Researcher: The target is a DUF2147 domain-containing protein from Legionellales, possibly just one domain of it: MSQIIKLCWGVTIWCLAIGFASAASPLGNWTTIDDVTGKKRAVVRISQARDNTLNATIVRVYAQPGDINKCHKCSGRFKNKPIIGLPFGWGFKQTAANKWTGGRILDPKTGKIYHAQMTLKDNKLYVRGYIGISLIGRTQTWVR

The starting nanobody, numbered sequentially along its chain, is: EVQLVESGGGLVQAGGSLRLSCVASGINIDDNHMAWYRQPPGNERDWVATIFYDTTMSADSVKGRFTVSRDNAKNTLYLQMNSLEPEDTATYYCWDWPSDIWGQGTLVTVSS

This is the structural model for those sequences.
């Protein structure tokens, strides 16, 4: 009886010690990297709503030839809004210490809204987007 | 009915300051994603600054000079504009994302 209790107590202590690892915050400014060219694309501000979901707003764009400056293909409240200042991501709920899921991201170029999730690892934010039932979507890396 | 009314625009010399106000009615602006935009003469409407809960953010062109804030008791959004430059000349608009309502705008003219 006492040996089994001591063993469980020791395992619990180990798990609690691991749980005290400092979790980096996803809040603040992130530079997005184009996953094809490797070049900086935009600066995004991540902020937290009162319900603890994360939102994303475009605060800067690194201009490239052929860029649009308004969301011409967007619908609803996004239609024809300036891309800089656009709150293009919302609804990311924390589901693990370093993971936020259930979010949505608008692509301002196409007007399409993707299901999305974020994983914070090694001070990088991995943003995976998908449409419909497929999770074979692309992952973008946001850096700071 | 949701209404946003901007005020505080006017003529000011370069280097001067102005404080713009946006009084909301028909909504509680507490916690809302609200923003200031500006439209320079003959140009498109540009983003200036945003407030969302306690978080503020601003365009690079105004960073360090303009400060967005709100007063929940007065249901009012503010834009404090310091160190004004001729390039800041524009009509300034208040915008509320949840309602998608714009104010009528207030003109700021910065003379050199």
């Amino acid at each position: 009886m006492s040996q089994i209790i001591k063993l469980c107590w020791g395992v619990t202590i180990w798990c609690l010690a691991i749980g005290f690892a400092s979790a980096a915050s996803p809040l603040g400014n992130w530079t997005t990297i184009d996953d094809v060219t490797g070049k900086k694309r935009a600066v995004v501000r991540i902020s937290q709503a009162r319900d603890n979901t994360l939102n994303a707003t475009i605060v800067r764009v690194y201009a490239q030839p052929g860029d649009i400056n308004k969301c011409h293909k967007c619908s609803g409240r996004f239609k024809n809004k300036p891309i800089i200042g656009l709150p293009f991501g919302w609804g990311f709920k924390q589901t693990a210490a370093n993971k936020w899921t259930g979010g949505r991201i608008l692509d301002p170029k196409t007007g399409k809204i993707y299901h999305a999730q974020m994983t914070l690892k090694d001070n990088k934010l991995y943003v995976r987007g998908y449409i419909g039932i497929s999770l074979i979507g692309r992952t973008q890396t946001w850096v700071r | 009915e949701v209404q946003l009314v901007e005020s505080g625009g006017g003529l000011v010399q370069a280097g001067g300051s102005l404080r713009l106000s946006c009084v909301a009615s028909g909504i509680n602006i507490d916690d809302n994603h609200m923003a200031w935009y500006r439209q320079p003469p003959g140009n498109e409407r540009d983003w200036v600054a945003t407030i969302f809960y306690d978080t503020t953010m601003s365009a690079d062109s105004v960073k360090g000079r303009f400060t967005v804030s709100r007063d929940n008791a007065k249901n009012t959004l503010y834009l404090q504009m310091n160190s004004l430059e001729p390039e800041d000349t524009a009509t300034y608009y208040c915008w509320d994302w949840p309602s998608d309502i714009w104010g009528q705008g207030t003109l700021v003219t910065v003379s050199s």

Modeller: Every structure and change in binding described here is predicted, not measured.

Researcher: Is predicted binding enhanced by serine in place of the binder's Thr55, with alanine in place of Ser99?

Modeller: Yes, enhanced. In CDR2, Thr55 rests against the target's Ser47, while serine only grazes Ser47 and Arg45. In CDR3, Ser99 brushes the target's Arg77, and alanine makes no lasting contact. These contacts don't explain the gain, and neither swap can be credited alone. This variant becomes the parent, the design that further swaps build on.

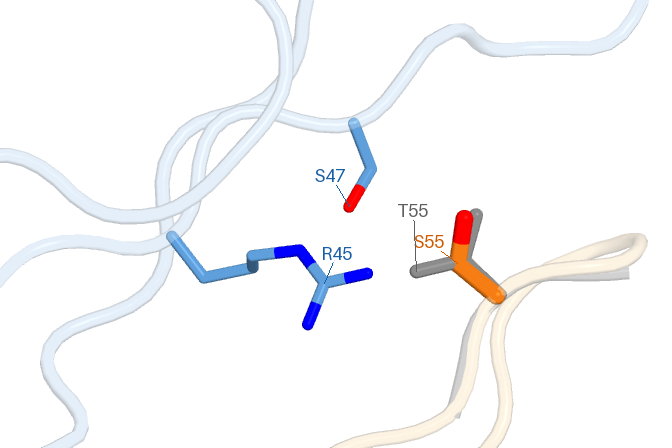
Serine in place of Thr55 near the target's Arg45 and Ser47, with the old side chain gray, the new one orange and target residues blue. In every panel, a dashed line is a polar contact in that particular model; the discussion ignores those that don't recur across predictions.

Researcher: Tyrosine in place of His33 and isoleucine in place of Met57: good idea or bad idea?

Modeller: Bad idea; predicted binding drops sharply. In the parent, His33 of CDR1 lies against the target's Pro87, and Met57 of CDR2 spans its Arg45, Thr57 and Val59. The variant has no reliable placement on the target. A larger ring or a stiffer, branched chain may fit poorly, but either could be responsible.

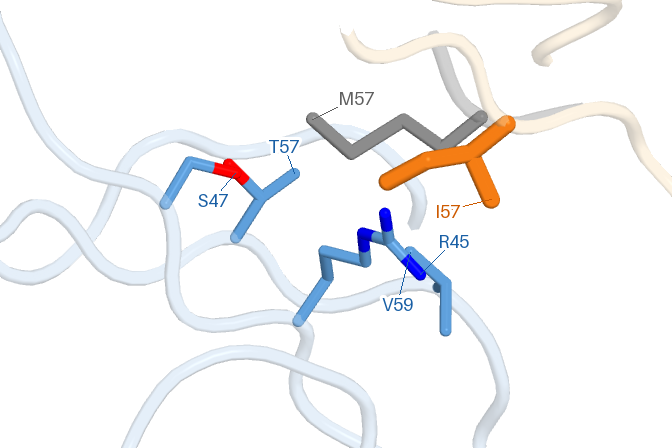
Isoleucine in place of Met57, with the target's Arg45, Ser47, Thr57 and Val59.

Researcher: Would one anticipate weaker binding with asparagine in place of Asp31?

Modeller: Yes, weaker binding is anticipated. Asp31, in CDR1, forms a salt bridge with the target's Arg50, which the neutral amide hardly reaches. The binder's Ser55 gains a hydrogen bond to the target's Arg45. Lost charge is a tempting explanation, but one swap cannot show that this position needs an acid.

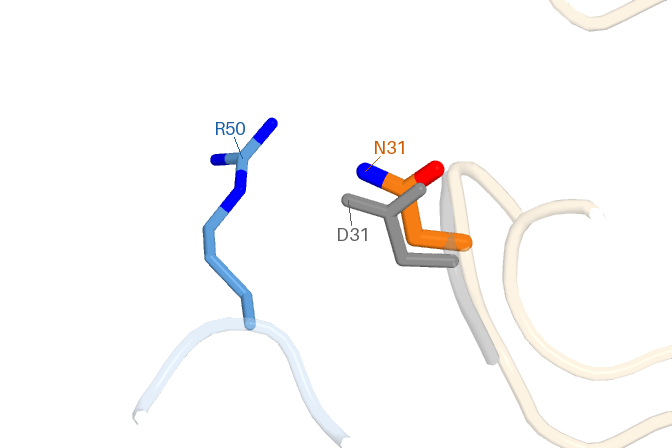
Asparagine in place of Asp31, beside the target's Arg50.

Researcher: Does proline in place of Tyr53 enhance predicted binding?

Modeller: No, it diminishes it. Tyr53, in CDR2, lies against the target's Ala49 and Arg50, whereas proline just skims Gln48. The binder's Phe52 also shifts from the target's Ala49 and Asn55 to Arg45, and Asp31 loses its salt bridge. Despite a few new contacts elsewhere, removing the aromatic ring and constraining the backbone seems to unsettle this patch.

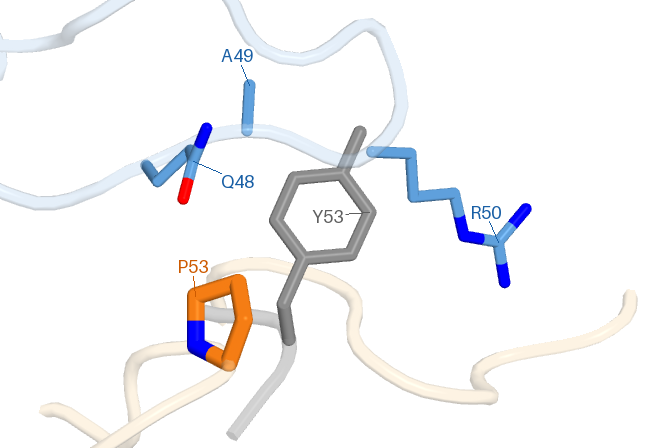
Proline in place of Tyr53, with the target's Gln48, Ala49 and Arg50.

Researcher: And aspartate in place of Tyr53, good idea or bad?

Modeller: Bad; modelled binding drops. Aspartate keeps contact with the target's Ala49 and Arg50, adding a salt bridge to Arg50 and a hydrogen bond to its backbone. The added bonds don't account for a loss. Perhaps a broad ring against arginine is worth more here than a charge that must shed water to pair up.

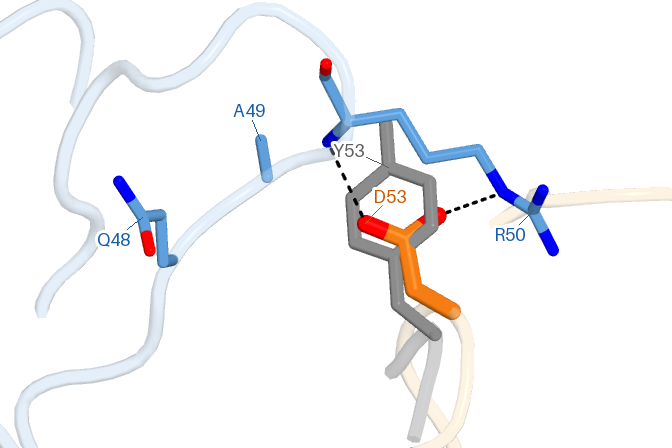
Aspartate in place of Tyr53, with the target's Gln48, Ala49 and Arg50.

Researcher: Would one expect aspartate in place of Tyr53, together with leucine in place of Met57, to bind less well than the parent?

Modeller: Yes, far weaker binding is expected. No convincing complex emerges, so the parent's contacts at both positions have nothing to be compared with. Aspartate alone costs less, which suggests leucine adds to the damage. Methionine's flexible, unbranched chain may better suit the target's strand surface at Arg45, Thr57 and Val59.

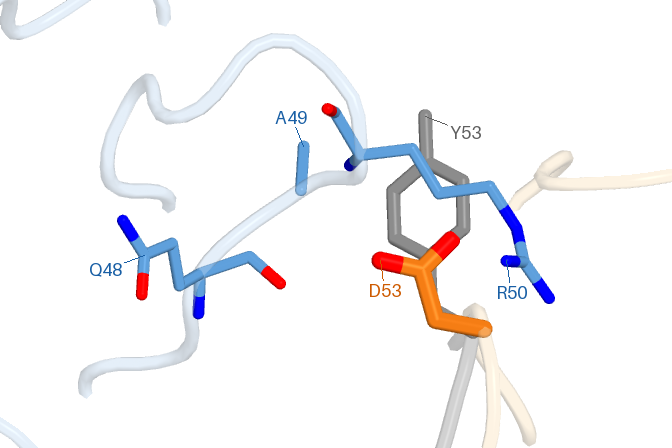
Aspartate in place of Tyr53 in the double variant, with the target's Gln48, Ala49 and Arg50.

Researcher: Is predicted binding enhanced by tyrosine in place of Trp95 and arginine in place of Asp100?

Modeller: No, greatly diminished. Both parent residues are in CDR3 and meet the target's Lys81, Trp95 by packing and Asp100 through a salt bridge; Asp100 also touches Arg77. The variant's position on the target is uncertain. Arginine could be repelled by those positive residues, and tyrosine offers a smaller ring, but their effects can't be separated.

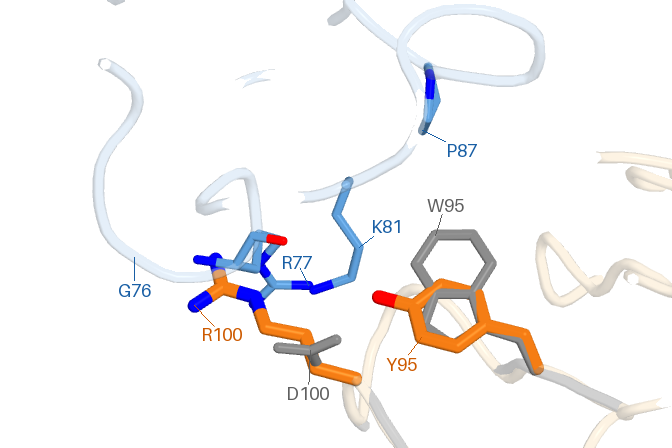
Tyrosine in place of Trp95 and arginine in place of Asp100, laid onto the parent's pose, with the target's Gly76, Arg77, Lys81 and Pro87.

Researcher: Leucine in place of Phe52 and arginine in place of Ser55: good idea or bad?

Modeller: Bad; predicted binding falls steeply. In the parent's CDR2, Phe52 covers the target's Ser47, Ala49 and Asn55, and Ser55 sits lightly by Arg45 and Ser47. The variant finds no dependable binding arrangement. A long positive side chain beside the target's Arg45 is a plausible culprit, though leucine may contribute.

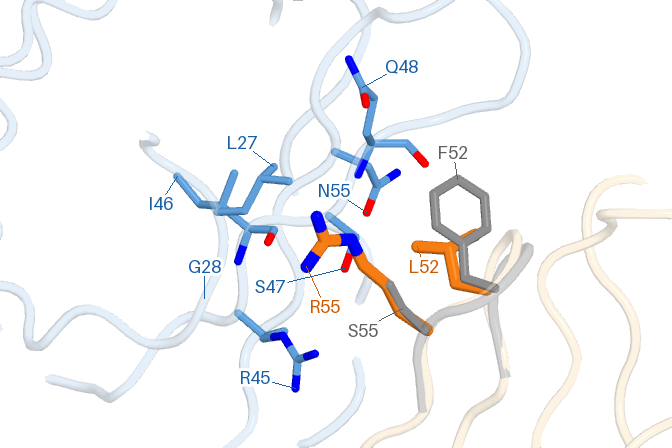
Leucine in place of Phe52 and arginine in place of Ser55, laid onto the parent's pose, near the target's Arg45, Ser47 and Asn55.

Researcher: Would one anticipate weaker binding with glutamate in place of Tyr53 and threonine in place of Asp100?

Modeller: Yes, weaker binding is anticipated. Glutamate keeps the contacts with the target's Ala49 and Arg50 and hydrogen bonds to the Arg50 backbone. Threonine gives up the Arg77 contact and the Lys81 salt bridge, and the binder's Trp97 loses its backbone hydrogen bond to Arg77. Arg50 now pairs with the binder's Asp30 and Asp54 instead of Asp31. The result fits a preference for a ring at 53, without isolating it.

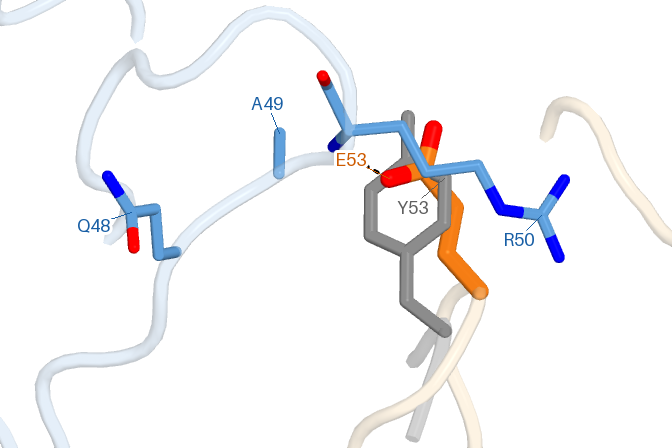
Glutamate in place of Tyr53, with the target's Gln48, Ala49 and Arg50.

Researcher: Does serine in place of Asp31 enhance predicted binding?

Modeller: Yes, it does. The salt bridge to the target's Arg50 disappears, and serine has no persistent target contact. The binder's Ser55 gains hydrogen bonds to the target's Arg45 and Ser47, while Trp97 loses its backbone bond to Arg77. Since asparagine also removes the charge yet fares worse, size may matter more here, with a smaller residue perhaps letting the neighbouring loop settle. This is the new parent.

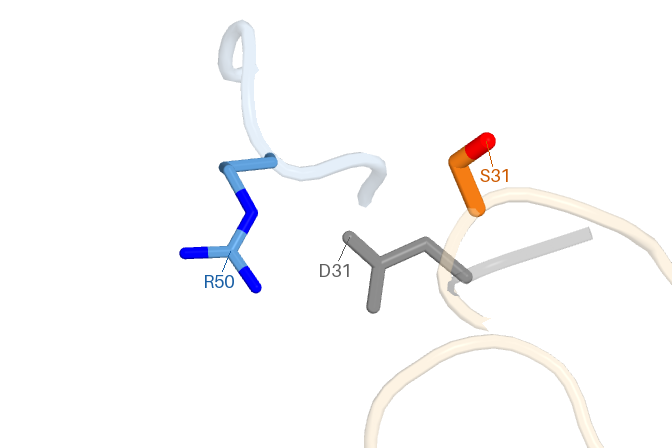
Serine in place of Asp31, with the target's Arg50.

Researcher: Methionine in place of His33 and isoleucine in place of Trp97: good idea or bad?

Modeller: Bad; modelled binding drops heavily. Both parent rings lie against the target's Pro87, and Trp97, in CDR3, also reaches Arg77 and Phe78. The variant cannot be placed with confidence. Flat rings stack well on proline and arginine, so losing both may remove an anchor, though the share of each is unknown.

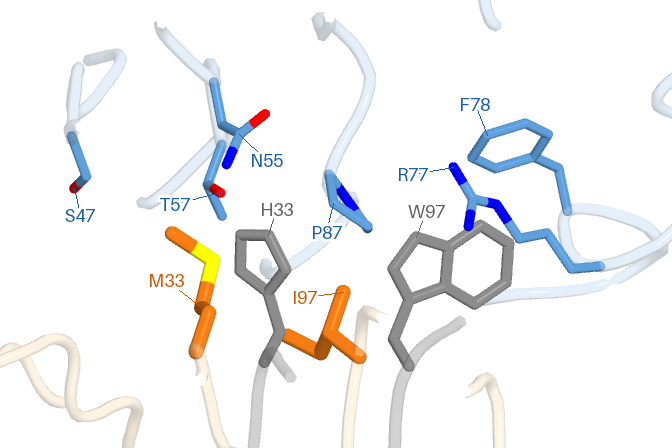
Methionine in place of His33 and isoleucine in place of Trp97, with target residues including Arg77, Phe78 and Pro87.

Researcher: Would one expect glutamate in place of Asp100 to bind less well than the parent?

Modeller: Yes, much weaker binding is expected. Asp100 pairs with the target's Lys81, and although glutamate keeps the charge, no trustworthy complex results. The extra length may be hard to accommodate in this loop, but there are no contacts to confirm that.

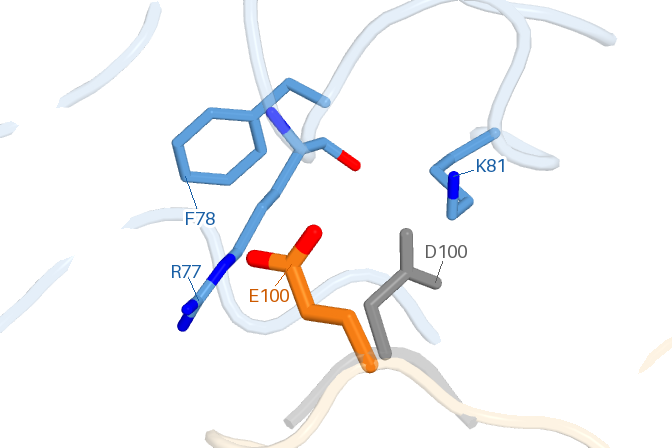
Glutamate in place of Asp100, laid onto the parent's pose, with the target's Arg77, Phe78 and Lys81.

Researcher: Is predicted binding enhanced by glycine in place of Asp100?

Modeller: No, essentially unaltered. The salt bridge to the target's Lys81 goes, leaving a faint contact with Arg77. The binder's Trp97 regains its backbone bond to Arg77 and meets Lys81, while Trp95 leaves Pro87. The bridge therefore looks dispensable, and compactness may count for more than charge. The parent stays.

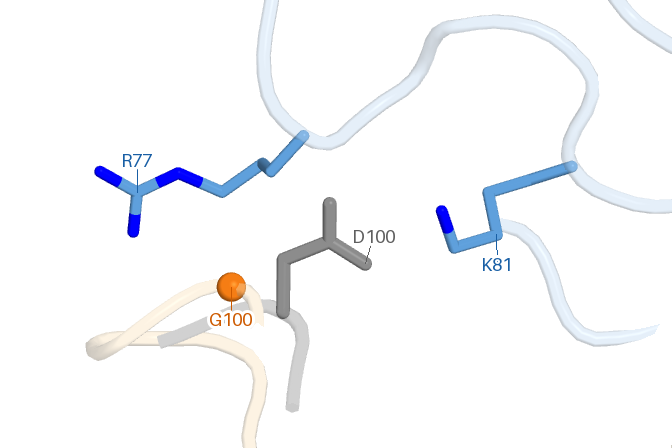
Glycine in place of Asp100, with the target's Arg77 and Lys81.

Researcher: Alanine in place of Phe52 and phenylalanine in place of Tyr53: good idea or bad?

Modeller: Neither, really. Predicted binding holds steady. Alanine retains only a slight touch on the target's Ser47, losing Ala49 and Asn55, while phenylalanine keeps tyrosine's contacts with Ala49 and Arg50. The binder's Asp30 and Ser31 engage Arg50, perhaps offsetting losses such as Ser55's hydrogen bond to Ser47. Neither the ring at 52 nor the hydroxyl at 53 appears essential, at least in combination. The swaps aren't kept.

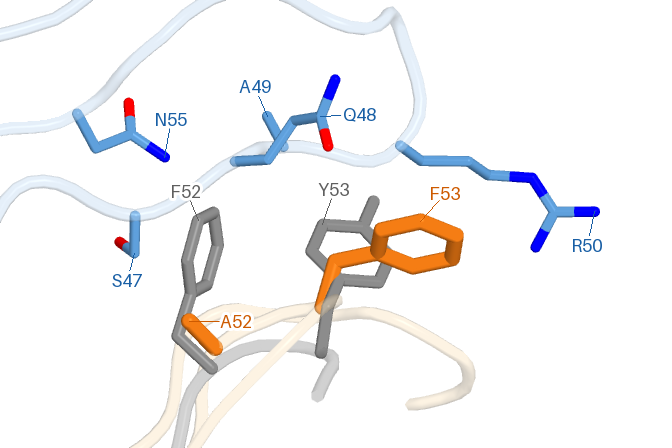
Alanine in place of Phe52 and phenylalanine in place of Tyr53, with the target's Ser47, Ala49, Arg50 and Asn55.

Researcher: Would one anticipate weaker binding with glutamine in place of Ala99?

Modeller: No, comparable binding is anticipated. Ala99 only brushes the target's Arg77, and glutamine has no settled contact, so this side chain probably faces solvent. Elsewhere, the binder's Asp30 gains a salt bridge to the target's Arg50, to no evident benefit. Alanine stays.

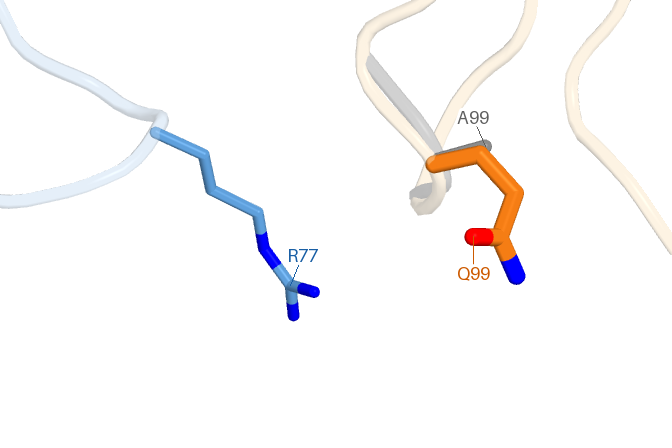
Glutamine in place of Ala99, with the target's Arg77.

Researcher: Is predicted binding enhanced by isoleucine in place of Phe52 and aspartate in place of Ser55?

Modeller: Yes, enhanced. Isoleucine covers the target's Ser47, Ala49 and Asn55, as phenylalanine does. Aspartate keeps serine's hydrogen bond to Ser47, sits against both Ser47 and Arg45, and turns the Arg45 hydrogen bond into a salt bridge. In CDR3, Asp100 loses its bridge to the target's Lys81 and Pro98 its backbone bond to Arg77. Complementing Arg45 plausibly helps, though neither swap is isolated. Both are carried forward.

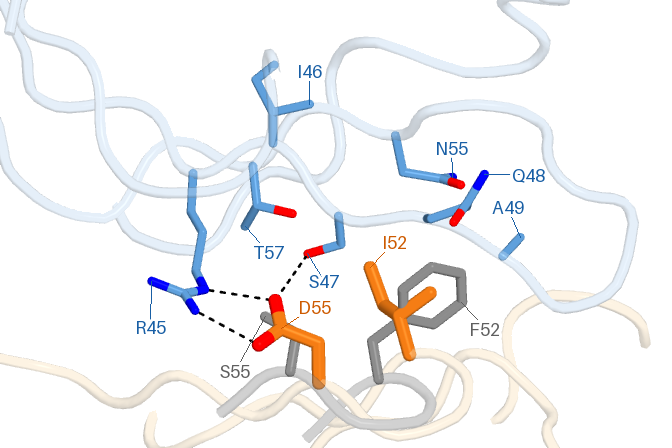
Isoleucine in place of Phe52 and aspartate in place of Ser55, with the target's Arg45, Ser47, Ala49 and Asn55.

Researcher: Which design comes out best overall?

Modeller: That last variant, which has a confidently modelled interface and is predicted to bind far better than the start. It carries serine in place of Asp31, isoleucine in place of Phe52, aspartate in place of Thr55 and alanine in place of Ser99.

Its sequence is: EVQLVESGGGLVQAGGSLRLSCVASGINIDSNHMAWYRQPPGNERDWVATIIYDDTMSADSVKGRFTVSRDNAKNTLYLQMNSLEPEDTATYYCWDWPADIWGQGTLVTVSS

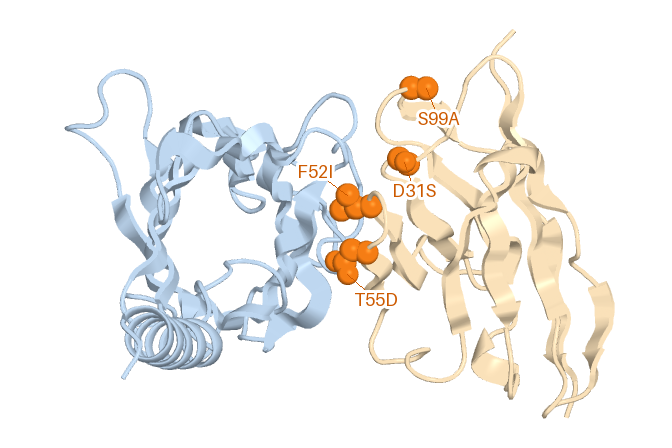
The whole final complex, with the target pale blue, the binder pale orange and side chains that differ from the start as orange spheres.

Researcher: So what does this target want from a binder?

Modeller: Along the target's strands, the predictions favor a hydrophobic residue such as isoleucine at binder position 52, an aromatic ring at 53 against Ala49 and Arg50, a short acid at 55 facing Arg45 and Ser47, and methionine at 57. Position 31 does best with serine, and 99 seems tolerant.

On the target's loops, they favor keeping the binder's His33, Trp95 and Trp97 around Arg77, Phe78, Lys81 and Pro87, although these rings are only ever changed in paired swaps. The framework contributes too, untested by any swap: Trp47 meets the target's Val59, Ile84 and Gly85, Tyr37 and Trp102 meet its Lys81, and Asp60 pairs with its Arg60.

The predictions disfavor proline or acids at binder position 53, asparagine at 31 and glutamate at 100, where aspartate or glycine serves. On the evidence of paired swaps, they also argue against branched chains at 57 and arginine at 55 or 100. Although the site is rich in positive charge, an acid seems to pay off only where its size and position fit.